The binder covers a patch on hydrogenase 3 maturation protease from candidate division MSBL1, where helices and a neighboring loop present hydrophobic side chains edged by charged ones. It is a 79-residue minibinder that meets this surface with its second and third helices.

Target: MKSGALNFEIDGRVVLLGIGNESKWDDAAGVKVVKEVAKMIDSERVLSVNAGTIPEKFTSKVKDFEPDHILLIDTVDIGEEPGTVSVVDPEAIVNQKISTHRLPLSMLMEYLEKETGGEVFLIGIQPGEVKMGVGMSNSVQEAVEDLTEFLSEKLKRNIENC

Starting binder: MEELQREFAELFKAVDEDRAKFYEFQVMKILEMIRDGSASEEKIRGKISSLQAQADAALKTRAQKRRLAELIKRLRALL

Predicted starting complex, target first:
Amino acid sequence: MKSGALNFEIDGRVVLLGIGNESKWDDAAGVKVVKEVAKMIDSERVLSVNAGTIPEKFTSKVKDFEPDHILLIDTVDIGEEPGTVSVVDPEAIVNQKISTHRLPLSMLMEYLEKETGGEVFLIGIQPGEVKMGVGMSNSVQEAVEDLTEFLSEKLKRNIENC
Amino acid sequence: MEELQREFAELFKAVDEDRAKFYEFQVMKILEMIRDGSASEEKIRGKISSLQAQADAALKTRAQKRRLAELIKRLRALL
């Protein structure tokens, strides 16, 4: 994982929204991260949502949690090497040609900000390979493991400091 | 533009509340972009096509999908 682009602060109540298709190789990465963090973090201040390919069906669940921060985690073609992880400006994504979901994330992020008043981040994982099947490329699998650890440590510190 | 917005909202009553509200939000933002000239025609067309794909997948009946196509055509005609 290339961690230089993950310079953000979180506090208060946090939602993790995992987006992706677990039947499409590297497109499973966002969902996998959220699933793995949920195994490590059990707190009333953190909500982990497996949103799959239809994240817009979970907006009331996110709103009802009253989050201060919402982290969307998805595979995004950001023009980097596979497994690169960064905070992404969704308006800067030019070619989303591998994605299996139909949603422009910029509209969803704007909507969630409006409805919750919380701060919304997109954490993008650069895919190496998107194809039918269960599995993941080595570089993306390593990124999933590293991002899981990074987020879990950050969330634990947030929980302990309250 | 307000009439078209209302017609979309009426159609979206056929989907679950979360998606309906989000689709209505998207229609509102697209109309604002058209009115304000704040985005390129190409960007607006992309958002319209994305909305159509999302809503078409969520609607159940052929009649509802035909109605969607009619409303999308009217929305595109504002460009």

All structures and binding outcomes here are computed, and none has been measured. Each design is built on and compared with the reference, meaning the best binder so far.

## Design 1

R19→W + K43→G is predicted to bind far more weakly than the starting binder. Binder R19 originally lies against target E56 and K57, while binder K43 forms a salt bridge with target E91. The variant has no reliable pose, so the effects of adding a bulky ring and deleting the bridge cannot be separated.

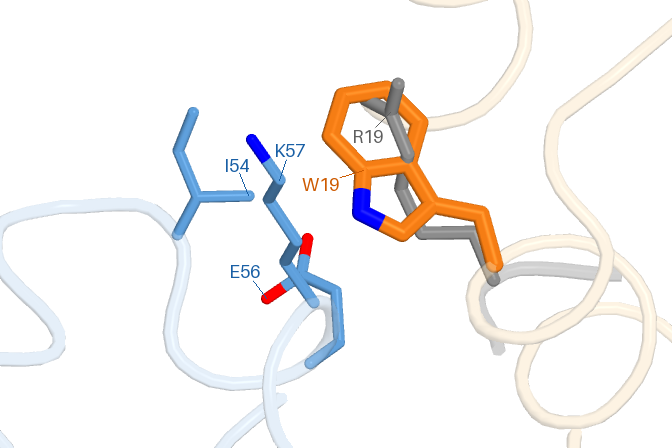
R19→W beside target I54, E56 and K57, with the old side chain gray, the new one orange and target residues blue. Here and below, any dashes link polar atoms that lie close in one sampled model; the text counts only contacts that most of the models share.

## Design 2

The calculation disfavors R19→Q + F25→V. Glutamine removes a positive charge beside target K57, which ought to ease repulsion. However, binder F25 spans target E110, Y111 and K114, whereas valine reaches only Y111, and the binder shifts. Lost packing may outweigh any electrostatic relief.

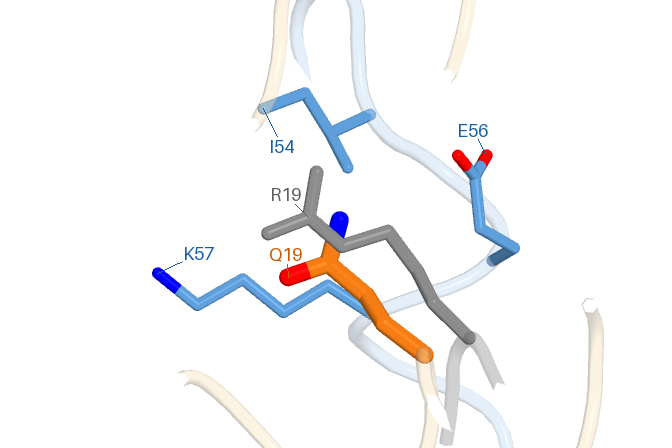
R19→Q near target I54, E56 and K57.

## Design 3

R19→Q + F22→V is predicted to bind more weakly. Binder F22 nestles among target E56, L103, M107, L108 and Y111, but valine keeps only E56 and Y111. Since glutamine preserves the arginine's packing, the missing hydrophobic ring is the likelier cause.

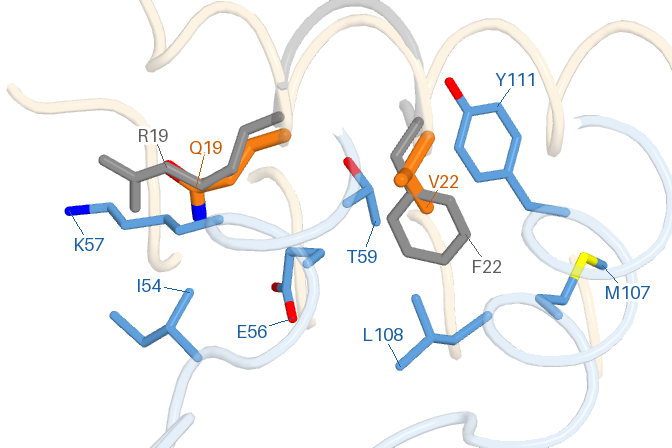
R19→Q + F22→V with target E56, K57, M107, L108 and Y111.

## Design 4

R19→Y + K21→F + K47→Y + S50→T is disfavored by the calculation. Packing at binder positions 19 and 21 changes little, and the tyrosine at 47 adds contact with target P104. Threonine loses the serine's hydrogen bond to the target R102 backbone, one possible cost among these changes.

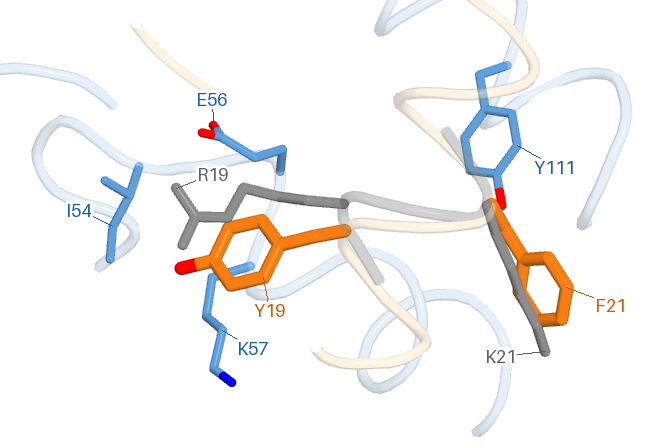
R19→Y + K21→F with target E56, K57 and Y111.

## Design 5

With D16→F + Q54→M, predicted binding is much weaker. In the reference, binder loop residue D16 grazes target K57, and binder Q54 rests on target L103. Both become hydrophobic, but no dependable complex emerges to explain the loss.

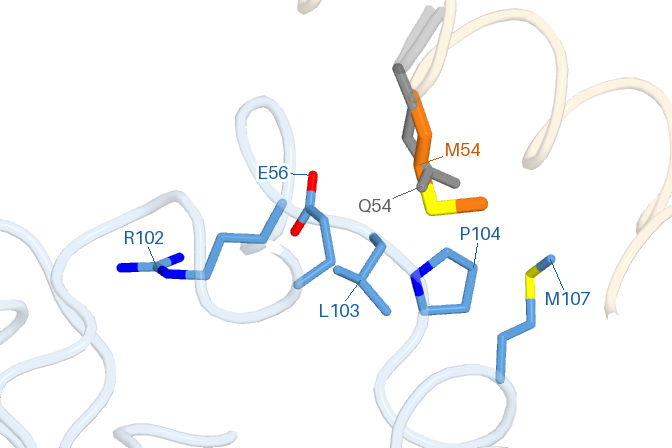
Q54→M near target E56, R102 and L103.

## Design 6

The calculation strongly disfavors D16→Y + D18→L + F25→W + A57→S. Binder D18 hydrogen-bonds to the side chain and backbone of target S60, which a leucine side chain cannot do. Tryptophan may also crowd the site around target Y111, although the variant's placement is too uncertain to tell.

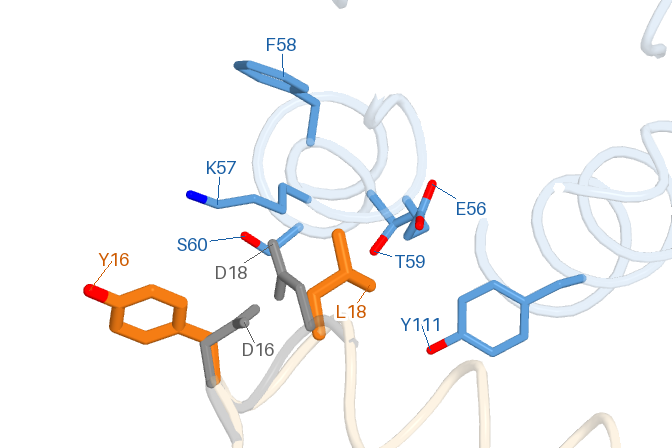
D16→Y + D18→L, overlaid on the reference pose, near target K57 and S60.

## Design 7

R19→W + F22→R + F25→Y + K47→E is predicted to bind far more weakly. No convincing pose is found. One plausible problem is that arginine at binder position 22 brings a charge to a site lined by target L103, M107 and L108.

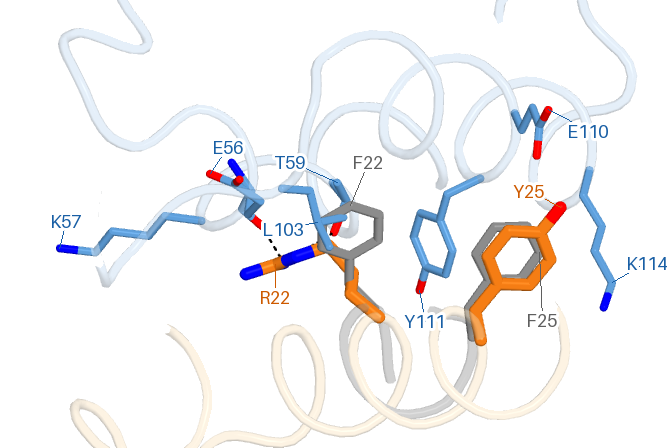
F22→R + F25→Y with target L103, E110, Y111 and K114.

## Design 8

K21→R + Y23→M + F25→R + A53→Y is heavily disfavored by the calculation. Binder K21, Y23 and A53 only skim the target, so F25 is the main contact replaced. Losing its ring, or adding a bulky tyrosine beside target R102, could matter, but the new geometry is unresolved.

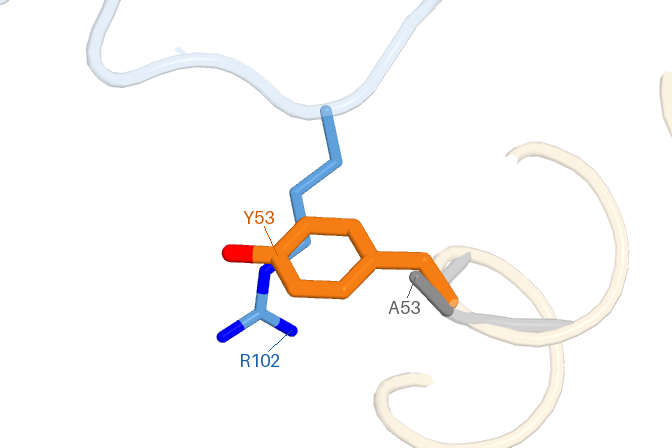
A53→Y, overlaid on the reference pose, beside target R102.

## Design 9

Predicted binding weakens with D18→W + R19→Q. The binder adopts a different pose, with tryptophan against a separate hydrophobic patch that includes target L6, V85 and F150, and glutamine against target S86. This suggests that the aspartate's hydrogen bonds to target S60 help specify where the binder sits.

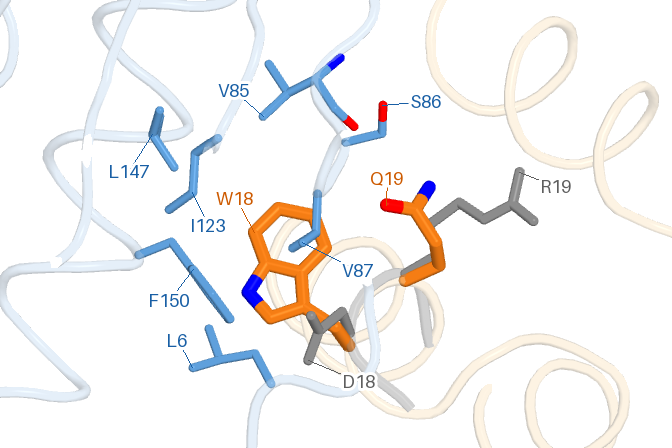
D18→W + R19→Q near target L6, V85, S86 and F150, with the old binder overlaid on the new pose.

## Design 10

R19→Q + Q54→H is predicted to bind more tightly and becomes the reference. Histidine keeps the contact with target L103 and adds hydrogen bonds to target E56 and the H101 backbone. Glutamine removes the like charge beside target K57. Earlier designs containing R19→Q lost ground with other partners, and neither substitution is tested alone.

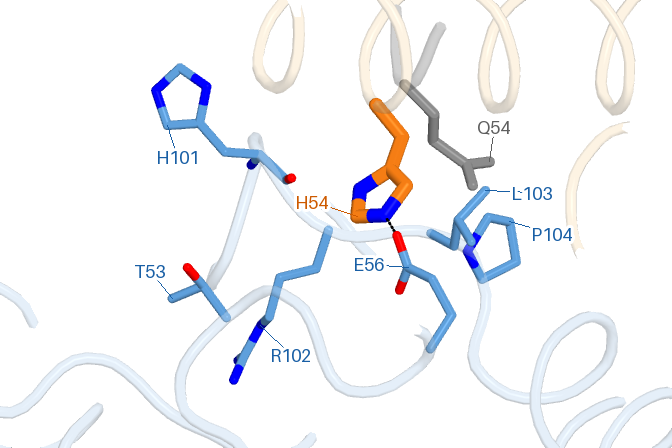
Q54→H among target E56, H101, R102 and L103.

## Design 11

F25→E + Q26→I is strongly disfavored by the calculation. Glutamate forms a salt bridge with target K114 but gives up packing against E110 and K114. Isoleucine gains target L103 while losing a hydrogen bond to the M107 backbone. The new contacts apparently cannot replace the old ones.

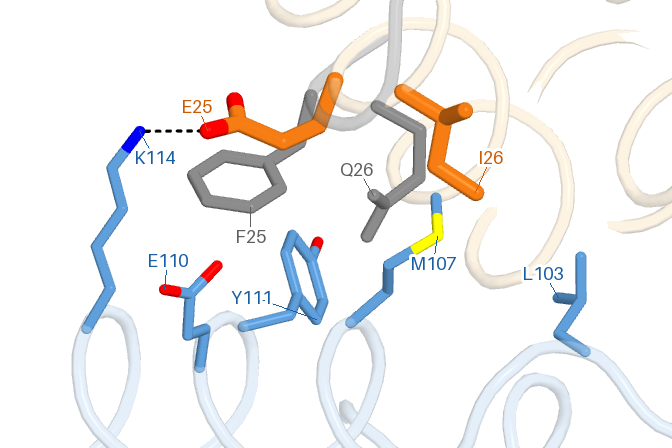
F25→E + Q26→I with target L103, M107, E110, Y111 and K114.

## Design 12

The calculation favors K47→Y + S50→A, and both substitutions are carried forward. Where binder K47 only brushed target M107, tyrosine lies against P104 and M107 and hydrogen-bonds to S106. Alanine makes little contact, so the ring is the likelier contributor. The same tyrosine appears in design 4, showing how accompanying changes may hide a useful substitution.

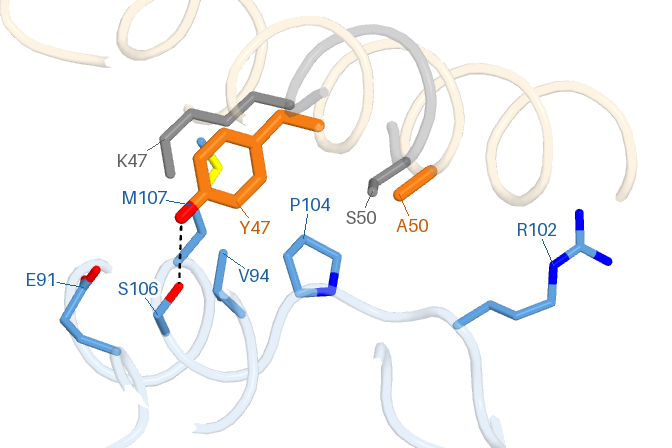
K47→Y + S50→A near target R102, P104, S106 and M107.

## Design 13

F22→D + A53→L is predicted to bind much more weakly. Binder A53 has no stable target contact, whereas F22 fills the hydrophobic center of the site. Burying aspartate there would probably be costly, though there is no trustworthy pose to confirm it.

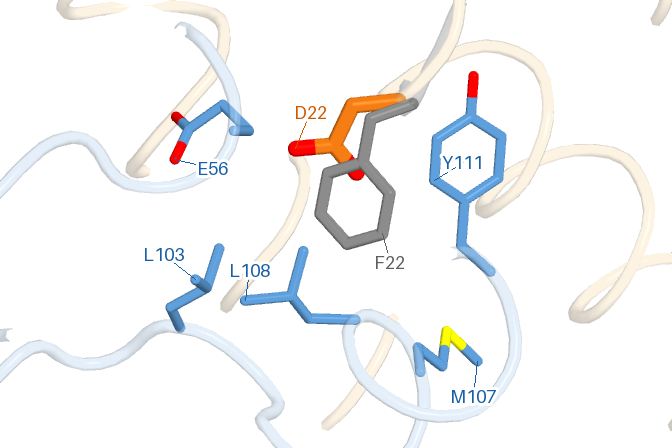
F22→D, overlaid on the reference pose, among target L103, M107, L108 and Y111.

## Design 14

For K21→V + F25→V, predicted binding is far weaker. Binder position 21 remains marginal, while valine at 25 keeps target Y111 but loses E110 and K114. As in design 2, valine seems too short to cover this helix face.

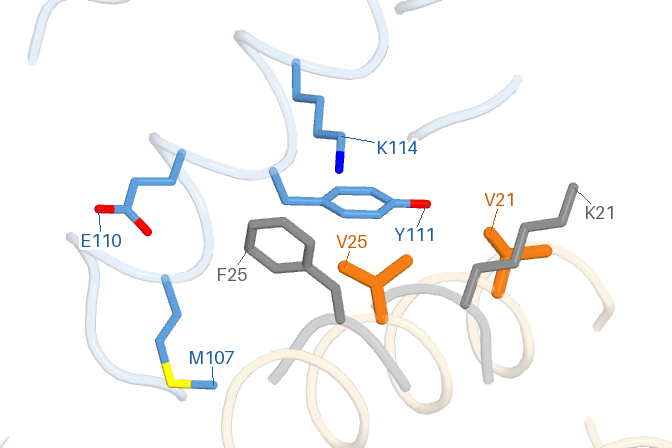
K21→V + F25→V beside target E110, Y111 and K114.

## Design 15

The calculation heavily disfavors K21→V + Q26→R + A50→I + A53→K. Arginine introduces charge where binder Q26 meets target M107, and isoleucine adds bulk near target R102 and P104. Either could disturb the fit, but the variant cannot be placed reliably.

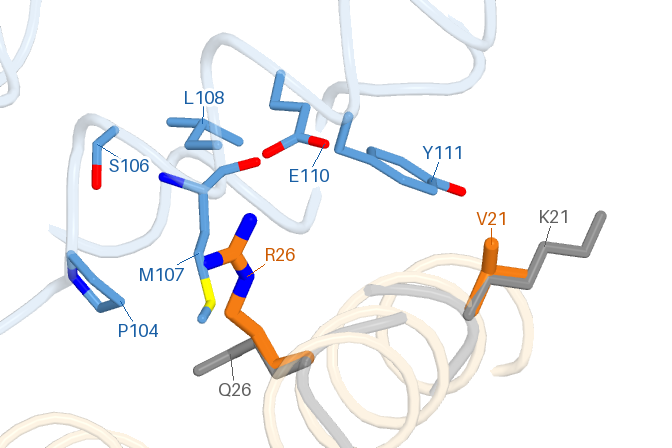
K21→V + Q26→R, overlaid on the reference pose, near target M107 and Y111.

## Design 16

E24→T + R35→E + G46→E + A50→S is predicted to bind more tightly, giving a new reference. Glutamate at binder position 46 reaches the target loop as glycine did not, forming a salt bridge with K97 and a hydrogen bond to the I98 backbone. The restored serine bonds to the target R102 backbone. These polar links plausibly explain the gain, since binder positions 24 and 35 make no lasting target contact.

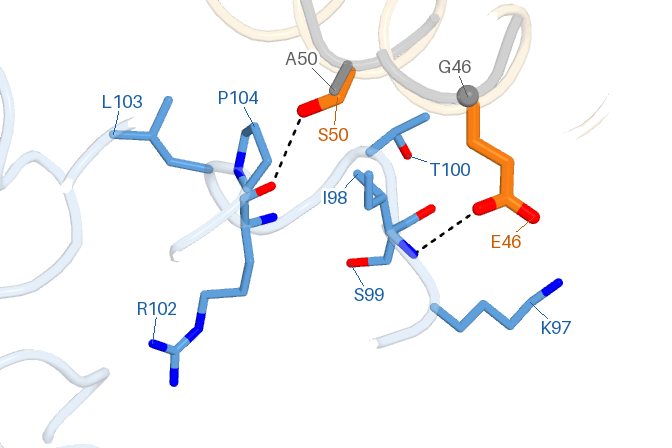
G46→E + A50→S along target K97, I98 and R102.

## Design 17

Q19→L + F25→A + Q26→W + E46→M is strongly disfavored by the calculation. Tryptophan adds packing against target L103 and P104, but alanine loses target E110, and methionine gives up the polar links to target K97 and I98. Extra hydrophobic contact apparently does not compensate.

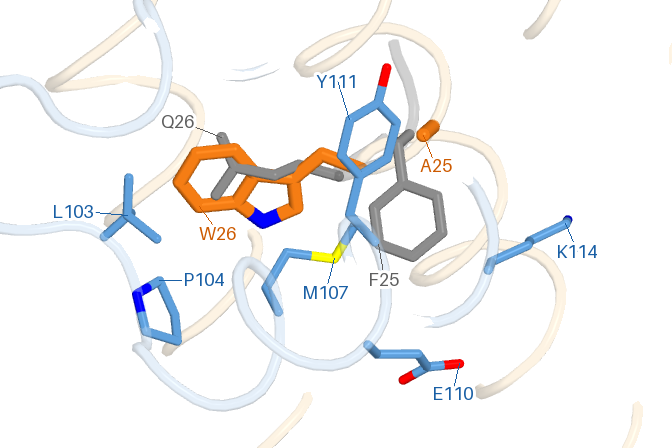
F25→A + Q26→W with target L103, P104, E110 and Y111.

## What the target wants

The best binder overall is design 16, predicted to bind far more tightly than the start, with a confidently modelled interface. It carries R19→Q + E24→T + R35→E + G46→E + K47→Y + Q54→H.

Final binder: MEELQREFAELFKAVDEDQAKFYTFQVMKILEMIEDGSASEEKIREYISSLQAHADAALKTRAQKRRLAELIKRLRALL

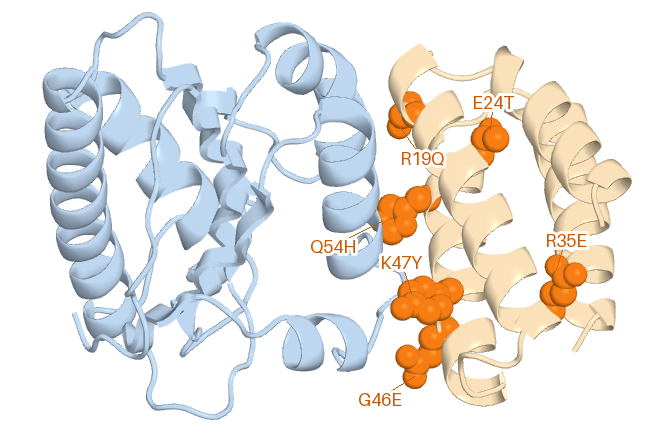
The final complex, with the target pale blue, the binder pale orange and side chains that differ from the start as orange spheres.

The predictions favor an aromatic center: binder F22 among target L103, M107, L108 and Y111, binder F25 across target E110 and Y111, and binder Y47 over target I98, P104 and M107.

Around it, they favor polar side chains with specific partners. Binder D18 bonds to target S60, and neutral binder Q19 sits beside target K57. Binder Q26 rests on target M107, while binder K29 pairs with target E110. Binder E46, S50 and H54 engage the target loop at K97, R102 and L103, respectively.

Because substitutions always come in groups, these individual preferences remain inferences. The predictions argue most consistently against shrinking or charging binder F22 and F25, and they also discourage trading the polar contacts of binder D18 or E46 for hydrophobic bulk.